# A nanobody against a Mycoplasmatota DNA protection protein

The target was the DNA starvation/stationary phase protection protein from Mycoplasmatota, and the binder a 112-residue nanobody. All structures and binding effects described here were computed rather than measured.

Target sequence: MNQTIEALNRQVADFGVLYVKLHNYHWLVNGPQFYQLHMLFEKLYDETAERLDEIAERILQIGGVPLASLKEFLARTALLEARGNETPIEMINQTIYDFTTVNEGVRASLKTAQAEGDENTVDLLIGISRSLEKHLWMLGALEK

Starting nanobody: EVQLVESGGGLVQAGGSLRLSCVASGITGGLDGIAWYRQPPGNERDWVATILRDSLRYADSVKGRFTVSRDNAKNTLYLQMNSLEPEDTATYYCWDARYAIWGQGTLVTVSS

Residues are numbered sequentially along each chain, not by an antibody scheme.

The starting nanobody lay along the target helix running from I89 to E104. In its CDR2, L52 rested on target Y97 and T100, while R53 reached T100, T101 and E104. In CDR3, the backbones of A97 and A100 hydrogen-bonded to target Q94 and R83, respectively. The framework also took part: Y37 and W47 covered target I89, Y37 bonded to N93, and W102 to E90.

Each step made one or more swaps in the template, meaning the best design up to that point.

## Step 1: R53Y and Y99N

The binder bearing R53Y and Y99N was predicted to stick to the target about as well as the template, which was retained. R53 had lain against target T100, hydrogen-bonded to T101 and formed a salt bridge with E104. In a different pose, Y53 met E90 and Q94 and bonded to N93, perhaps compensating. In CDR3, N99 lost the tyrosine's faint touch on target L80.

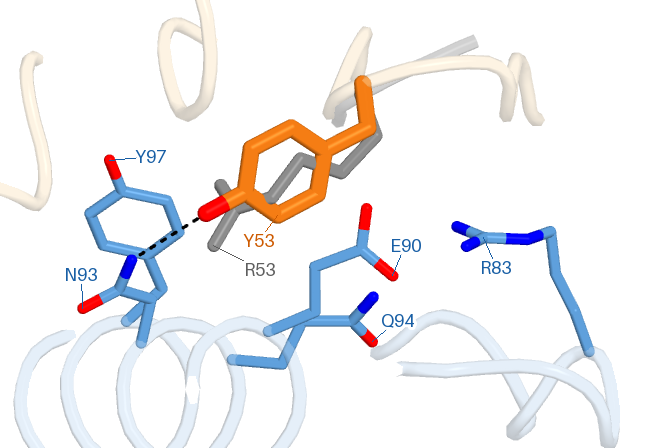
R53Y, with the old binder laid onto the new pose, showing the old side chain in gray, the new in orange, and target R83, E90, N93, Q94 and Y97 in blue. The close-ups each come from a single predicted structure, whose polar contacts are dashed; the description keeps to bonds found in a majority of the models.

## Step 2: G33N

Once G33N was in the sequence, predicted affinity was far lower. The CDR1 glycine had only grazed target Y97, and the variant could not be placed reliably. Asparagine may have been too bulky here, though no contacts were available to confirm this.

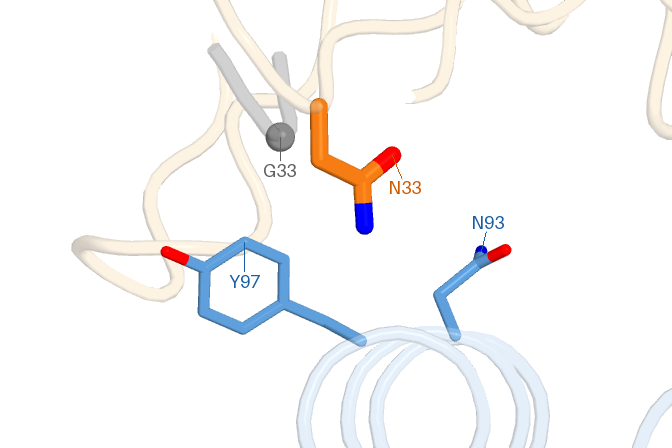
G33N beside target N93 and Y97.

## Step 3: A97Y and R98K

Computationally, the binder carrying A97Y and R98K bound more favorably than the template and replaced it. Binder Y97 kept the alanine's backbone bond to target Q94 and its contact with target Y97, adding packing against N93 and a hydrogen bond to E143. K98 settled against target Y97, which arginine had merely brushed, and binder D32 engaged that ring too. Fuller coverage of the helix plausibly helped, but this step did not separate the two swaps.

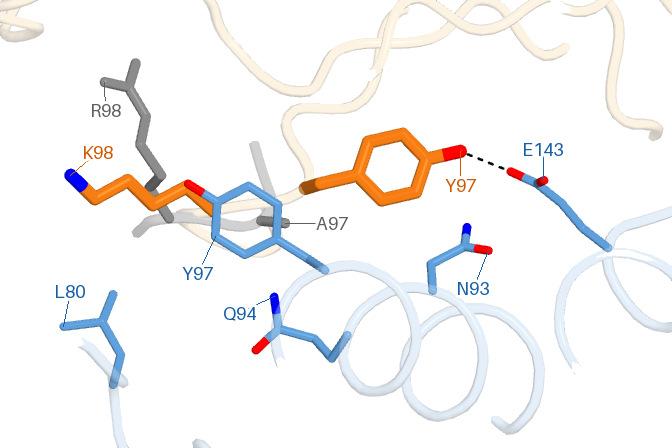
A97Y and R98K with target L80, N93, Q94, Y97 and E143.

## Step 4: L52F

The L52F variant's computed affinity sank below the template's. Phenylalanine kept the leucine's contacts with target Y97 and T100 and also reached I96. The contacts alone did not explain the loss, although a rigid ring may have fitted this patch less well than a branched chain.

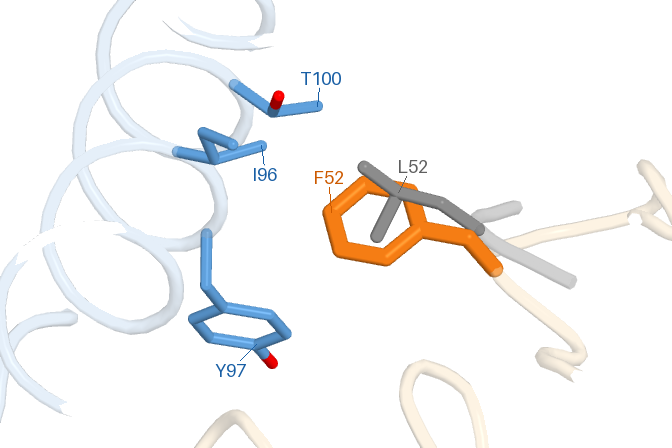
L52F against target I96, Y97 and T100.

## Step 5: D32N

D32N was expected to strengthen the complex greatly, and it joined the template. The CDR1 aspartate had packed against target Y97 and hydrogen-bonded to it, whereas asparagine held no lasting contact. The pose shifted, bringing binder Y37 onto target E90 and binder R57 onto E143, while binder Y97 lost its backbone bond to Q94.

These exchanges did not readily account for so large a gain. Removing a negative charge may have suited a target face bearing several glutamates.

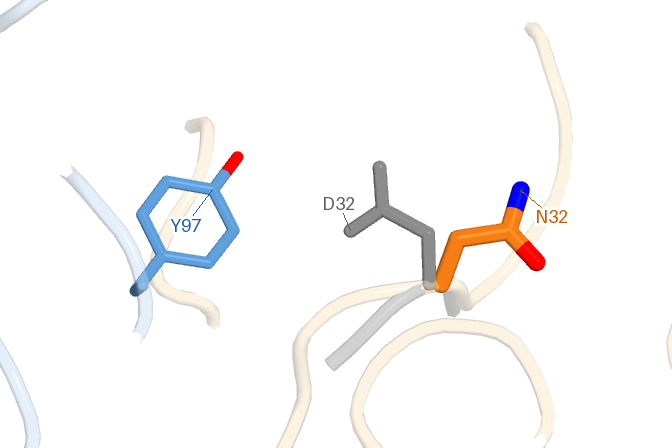
D32N near target Y97.

## Step 6: L52M

The binder bearing L52M was predicted to hold the target far less well than the template. Leucine now touched target I96, Y97 and T100, but methionine missed I96. The pose moved again, undoing the contacts of binder Y37 with E90 and binder R57 with E143. A flexible, unbranched chain may have seated CDR2 less precisely.

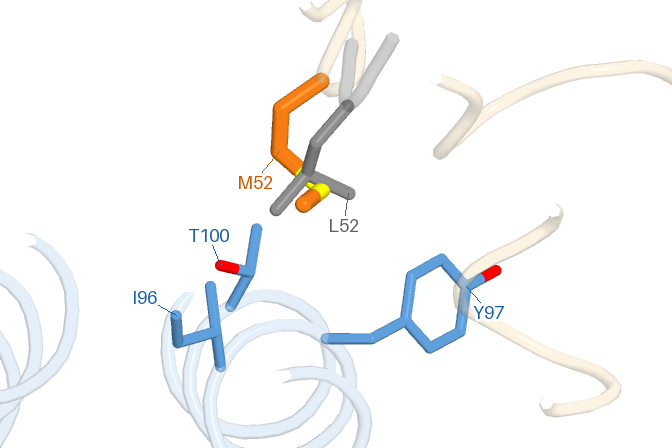
L52M with target I96, Y97 and T100.

## Step 7: K98R

With K98R in the sequence, modelled affinity was much lower. In this template the lysine only skimmed target L80 and Y97, yet restoring the original arginine left no trustworthy pose. Such light contacts offered little explanation.

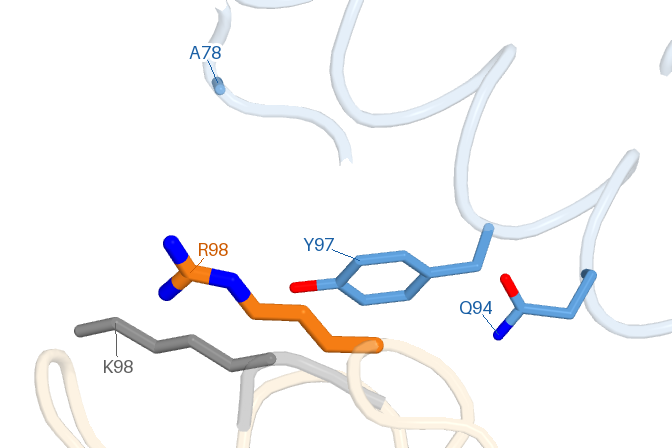
K98R near target A78, Q94 and Y97.

## Step 8: Y97G

Computationally, the binder carrying Y97G bound less favorably than the template. The binder's tyrosine had spread across target N93, Q94 and Y97. Glycine recovered the backbone hydrogen bond to Q94 but gave up that packing, suggesting that the ring was worth more than the bond.

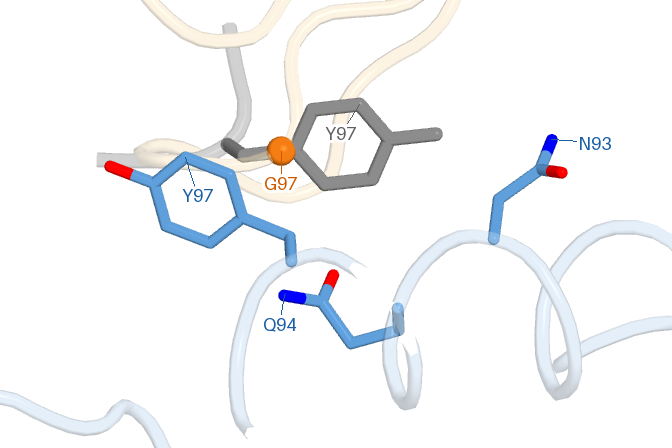
Binder Y97G opposite target N93, Q94 and Y97.

## Step 9: A100Q

The A100Q variant's predicted affinity rose above the template's, and the swap was carried forward. Alanine had scarcely reached target L80. Glutamine lay against L80 and Q94 and hydrogen-bonded to K21, Q94 and the backbone of E81, while its own backbone bonded to R83.

An amide can both donate and accept hydrogen bonds, which probably suited this polar junction of loop and helices. Nearby, binder Y97 regained its backbone bond to Q94, and K98 its packing on target Y97.

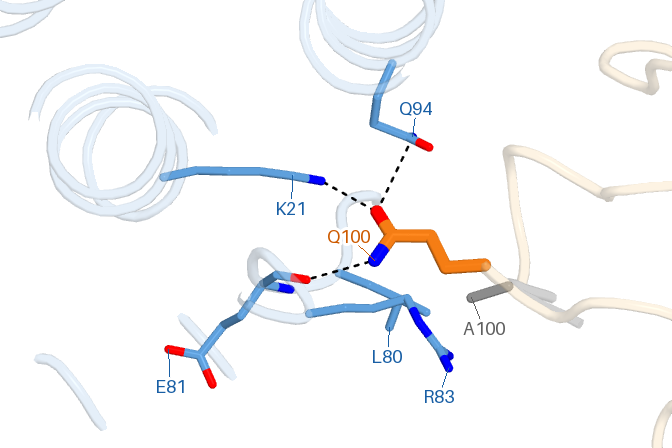
A100Q among target K21, L80, E81, R83 and Q94.

## Step 10: L52P

L52P was expected to weaken the complex severely. Leucine's packing on target Y97 and T100 vanished, and proline found no stable partner. Its short ring probably could not reach the helix, and may also have strained the CDR2 backbone.

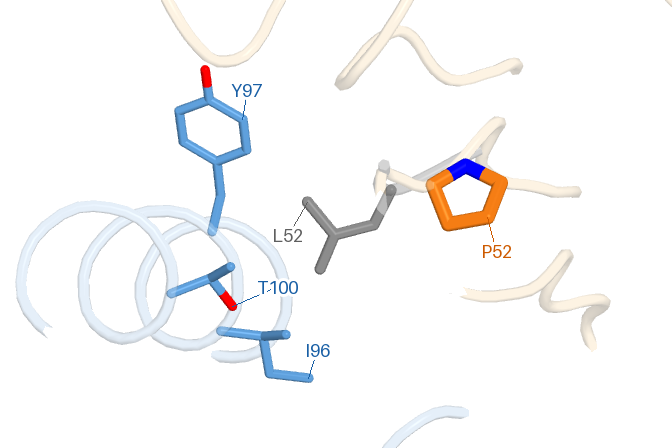
L52P with target I96, Y97 and T100.

## Step 11: R57S

The binder bearing R57S was predicted to stick less well than the template. This CDR2 arginine, salt-bridged to target E143 in the starting design, now only grazed I96, and serine just brushed E143. Direct contacts explained little, though the positive charge may have offered longer-range attraction.

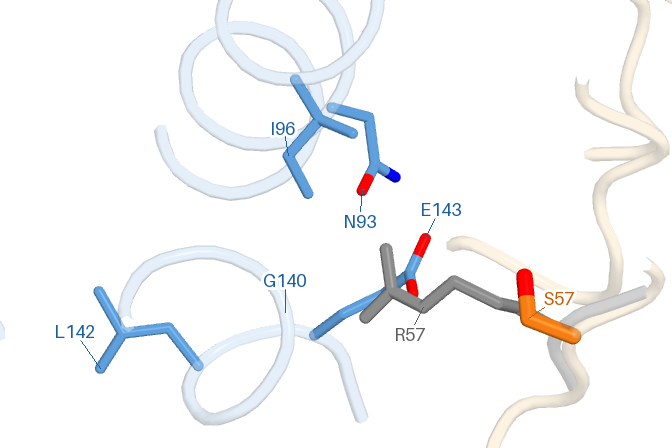
R57S near target N93, I96, G140, L142 and E143.

## Step 12: R57I

Once R57I was in place, computed affinity was far lower. Like serine, isoleucine removed the charge and traded a faint touch on target I96 for one on E143. Here, however, binder W47, L52 and R53 also lost packing on target K144, T100 and E104, respectively. That wider loosening may explain the heavier penalty.

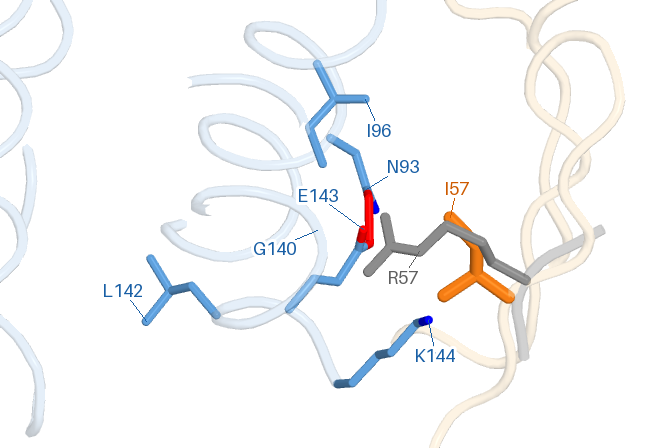
R57I near target I96, E143 and K144.

## Step 13: K98R

Computationally, the binder carrying K98R this time bound comparably to the template, which kept its lysine. Either side chain rested on target Y97. The template differed from that of step 7 only by A100Q, so the glutamine's bonds may have steadied CDR3 enough to accommodate arginine.

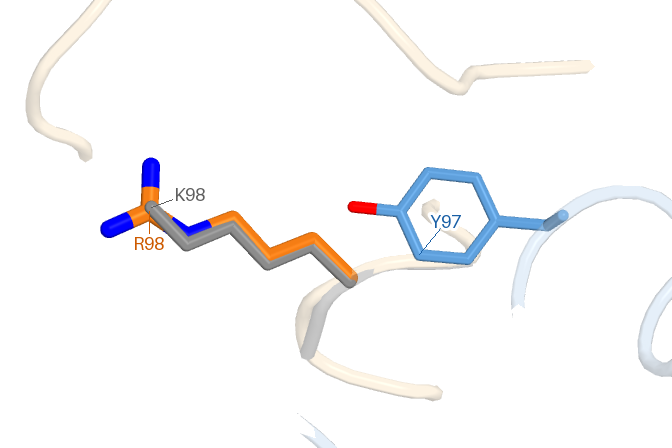
K98R beside target Y97.

## Step 14: Y97W and Y99F

The predicted affinity of the variant with Y97W and Y99F fell far below the template's. Binder Y97 had fitted against target N93, Q94 and Y97, while Y99 hardly met L80, and no dependable pose emerged after the swaps. Crowding by tryptophan was a plausible cause, but the loss of the Y99 hydroxyl could not be excluded.

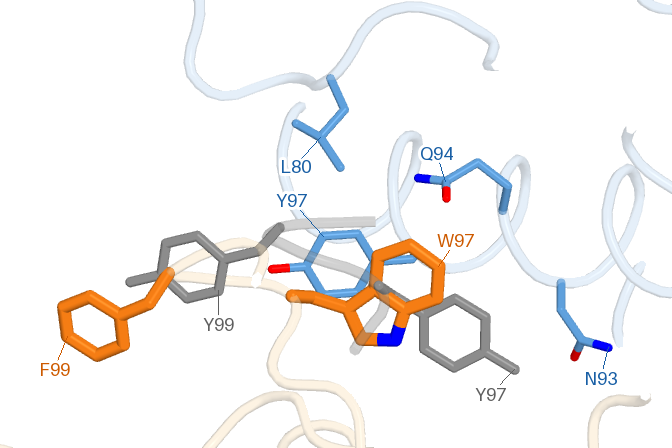
Binder Y97W and Y99F with target L80, N93, Q94 and Y97.

## Step 15: G33M and R53I

Together, G33M and R53I were expected to weaken the complex greatly. The variant's placement was too uncertain to assign contacts. Methionine added bulk where glycine had skirted target Y97, and isoleucine could not reproduce the arginine's bonds to T101 and E104. Either swap, or both, could have been responsible.

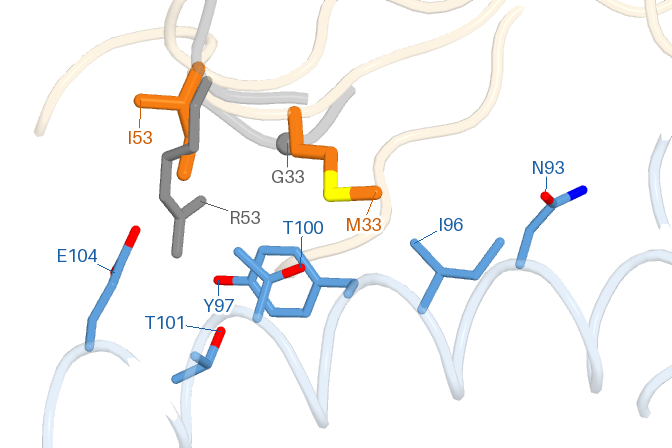
G33M and R53I with target Y97, T100, T101 and E104.

## Step 16: G33S

The binder bearing G33S was predicted to stick about as well as the template, so glycine stayed. Serine nestled against target Y97, and binder L52 reached I96, but binder R53 lost packing on T100 and E104. A small side chain apparently fitted, with gains and losses roughly cancelling.

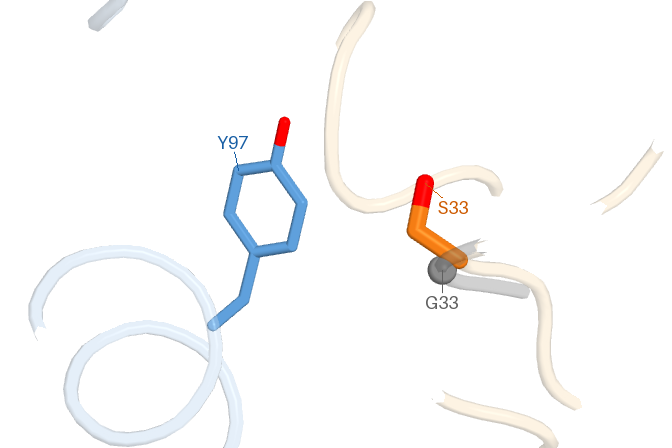
G33S beside target Y97.

## Step 17: N32T

With N32T in the sequence, predicted affinity was essentially unchanged, and the swap was not kept. Threonine hydrogen-bonded to target Y97, which asparagine only brushed. Since aspartate had also made such a bond, neutrality seemed to matter more here than the bond did.

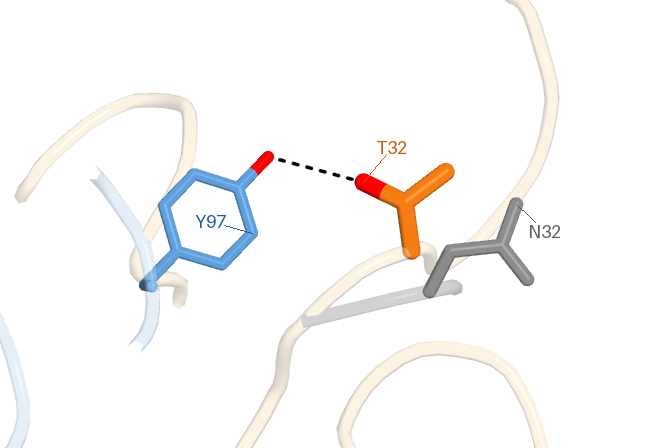
N32T beside target Y97.

## What this target wants from a binder

The best design carried D32N, A97Y, R98K and A100Q. It was predicted to bind far better than the starting nanobody, with a confidently modelled interface.

Final sequence: EVQLVESGGGLVQAGGSLRLSCVASGITGGLNGIAWYRQPPGNERDWVATILRDSLRYADSVKGRFTVSRDNAKNTLYLQMNSLEPEDTATYYCWDYKYQIWGQGTLVTVSS

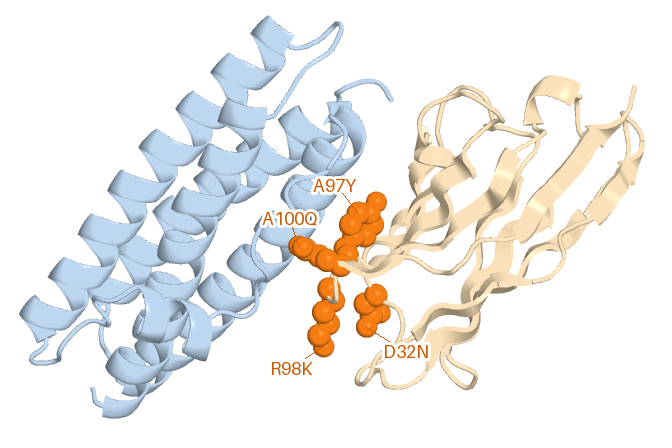
The whole final complex, with the target in pale blue, the binder in pale orange and the side chains that differ from the start as orange spheres.

The predictions favored a CDR3 with tyrosine at 97, covering target N93, Q94 and Y97, and glutamine at 100, bonding to K21, E81, R83 and Q94. Lysine was the safer choice at binder position 98. In CDR2 they favored leucine at 52 against target Y97 and T100, and arginine at 57. Binder R53 paired with E104, although a double swap that removed it held level in another pose. Binder Y37, R45, W47 and W102, never varied, supplied framework contacts around target I89, E90 and N93.

In CDR1, the predictions favored a neutral polar residue at 32 and glycine or serine at 33. They argued against aspartate at 32, asparagine at 33, phenylalanine, methionine or proline at 52, serine or isoleucine at 57, and glycine at 97. Methionine at 33, isoleucine at 53, tryptophan at 97 and phenylalanine at 99 remained suspect, having fared badly in paired swaps without being tried alone.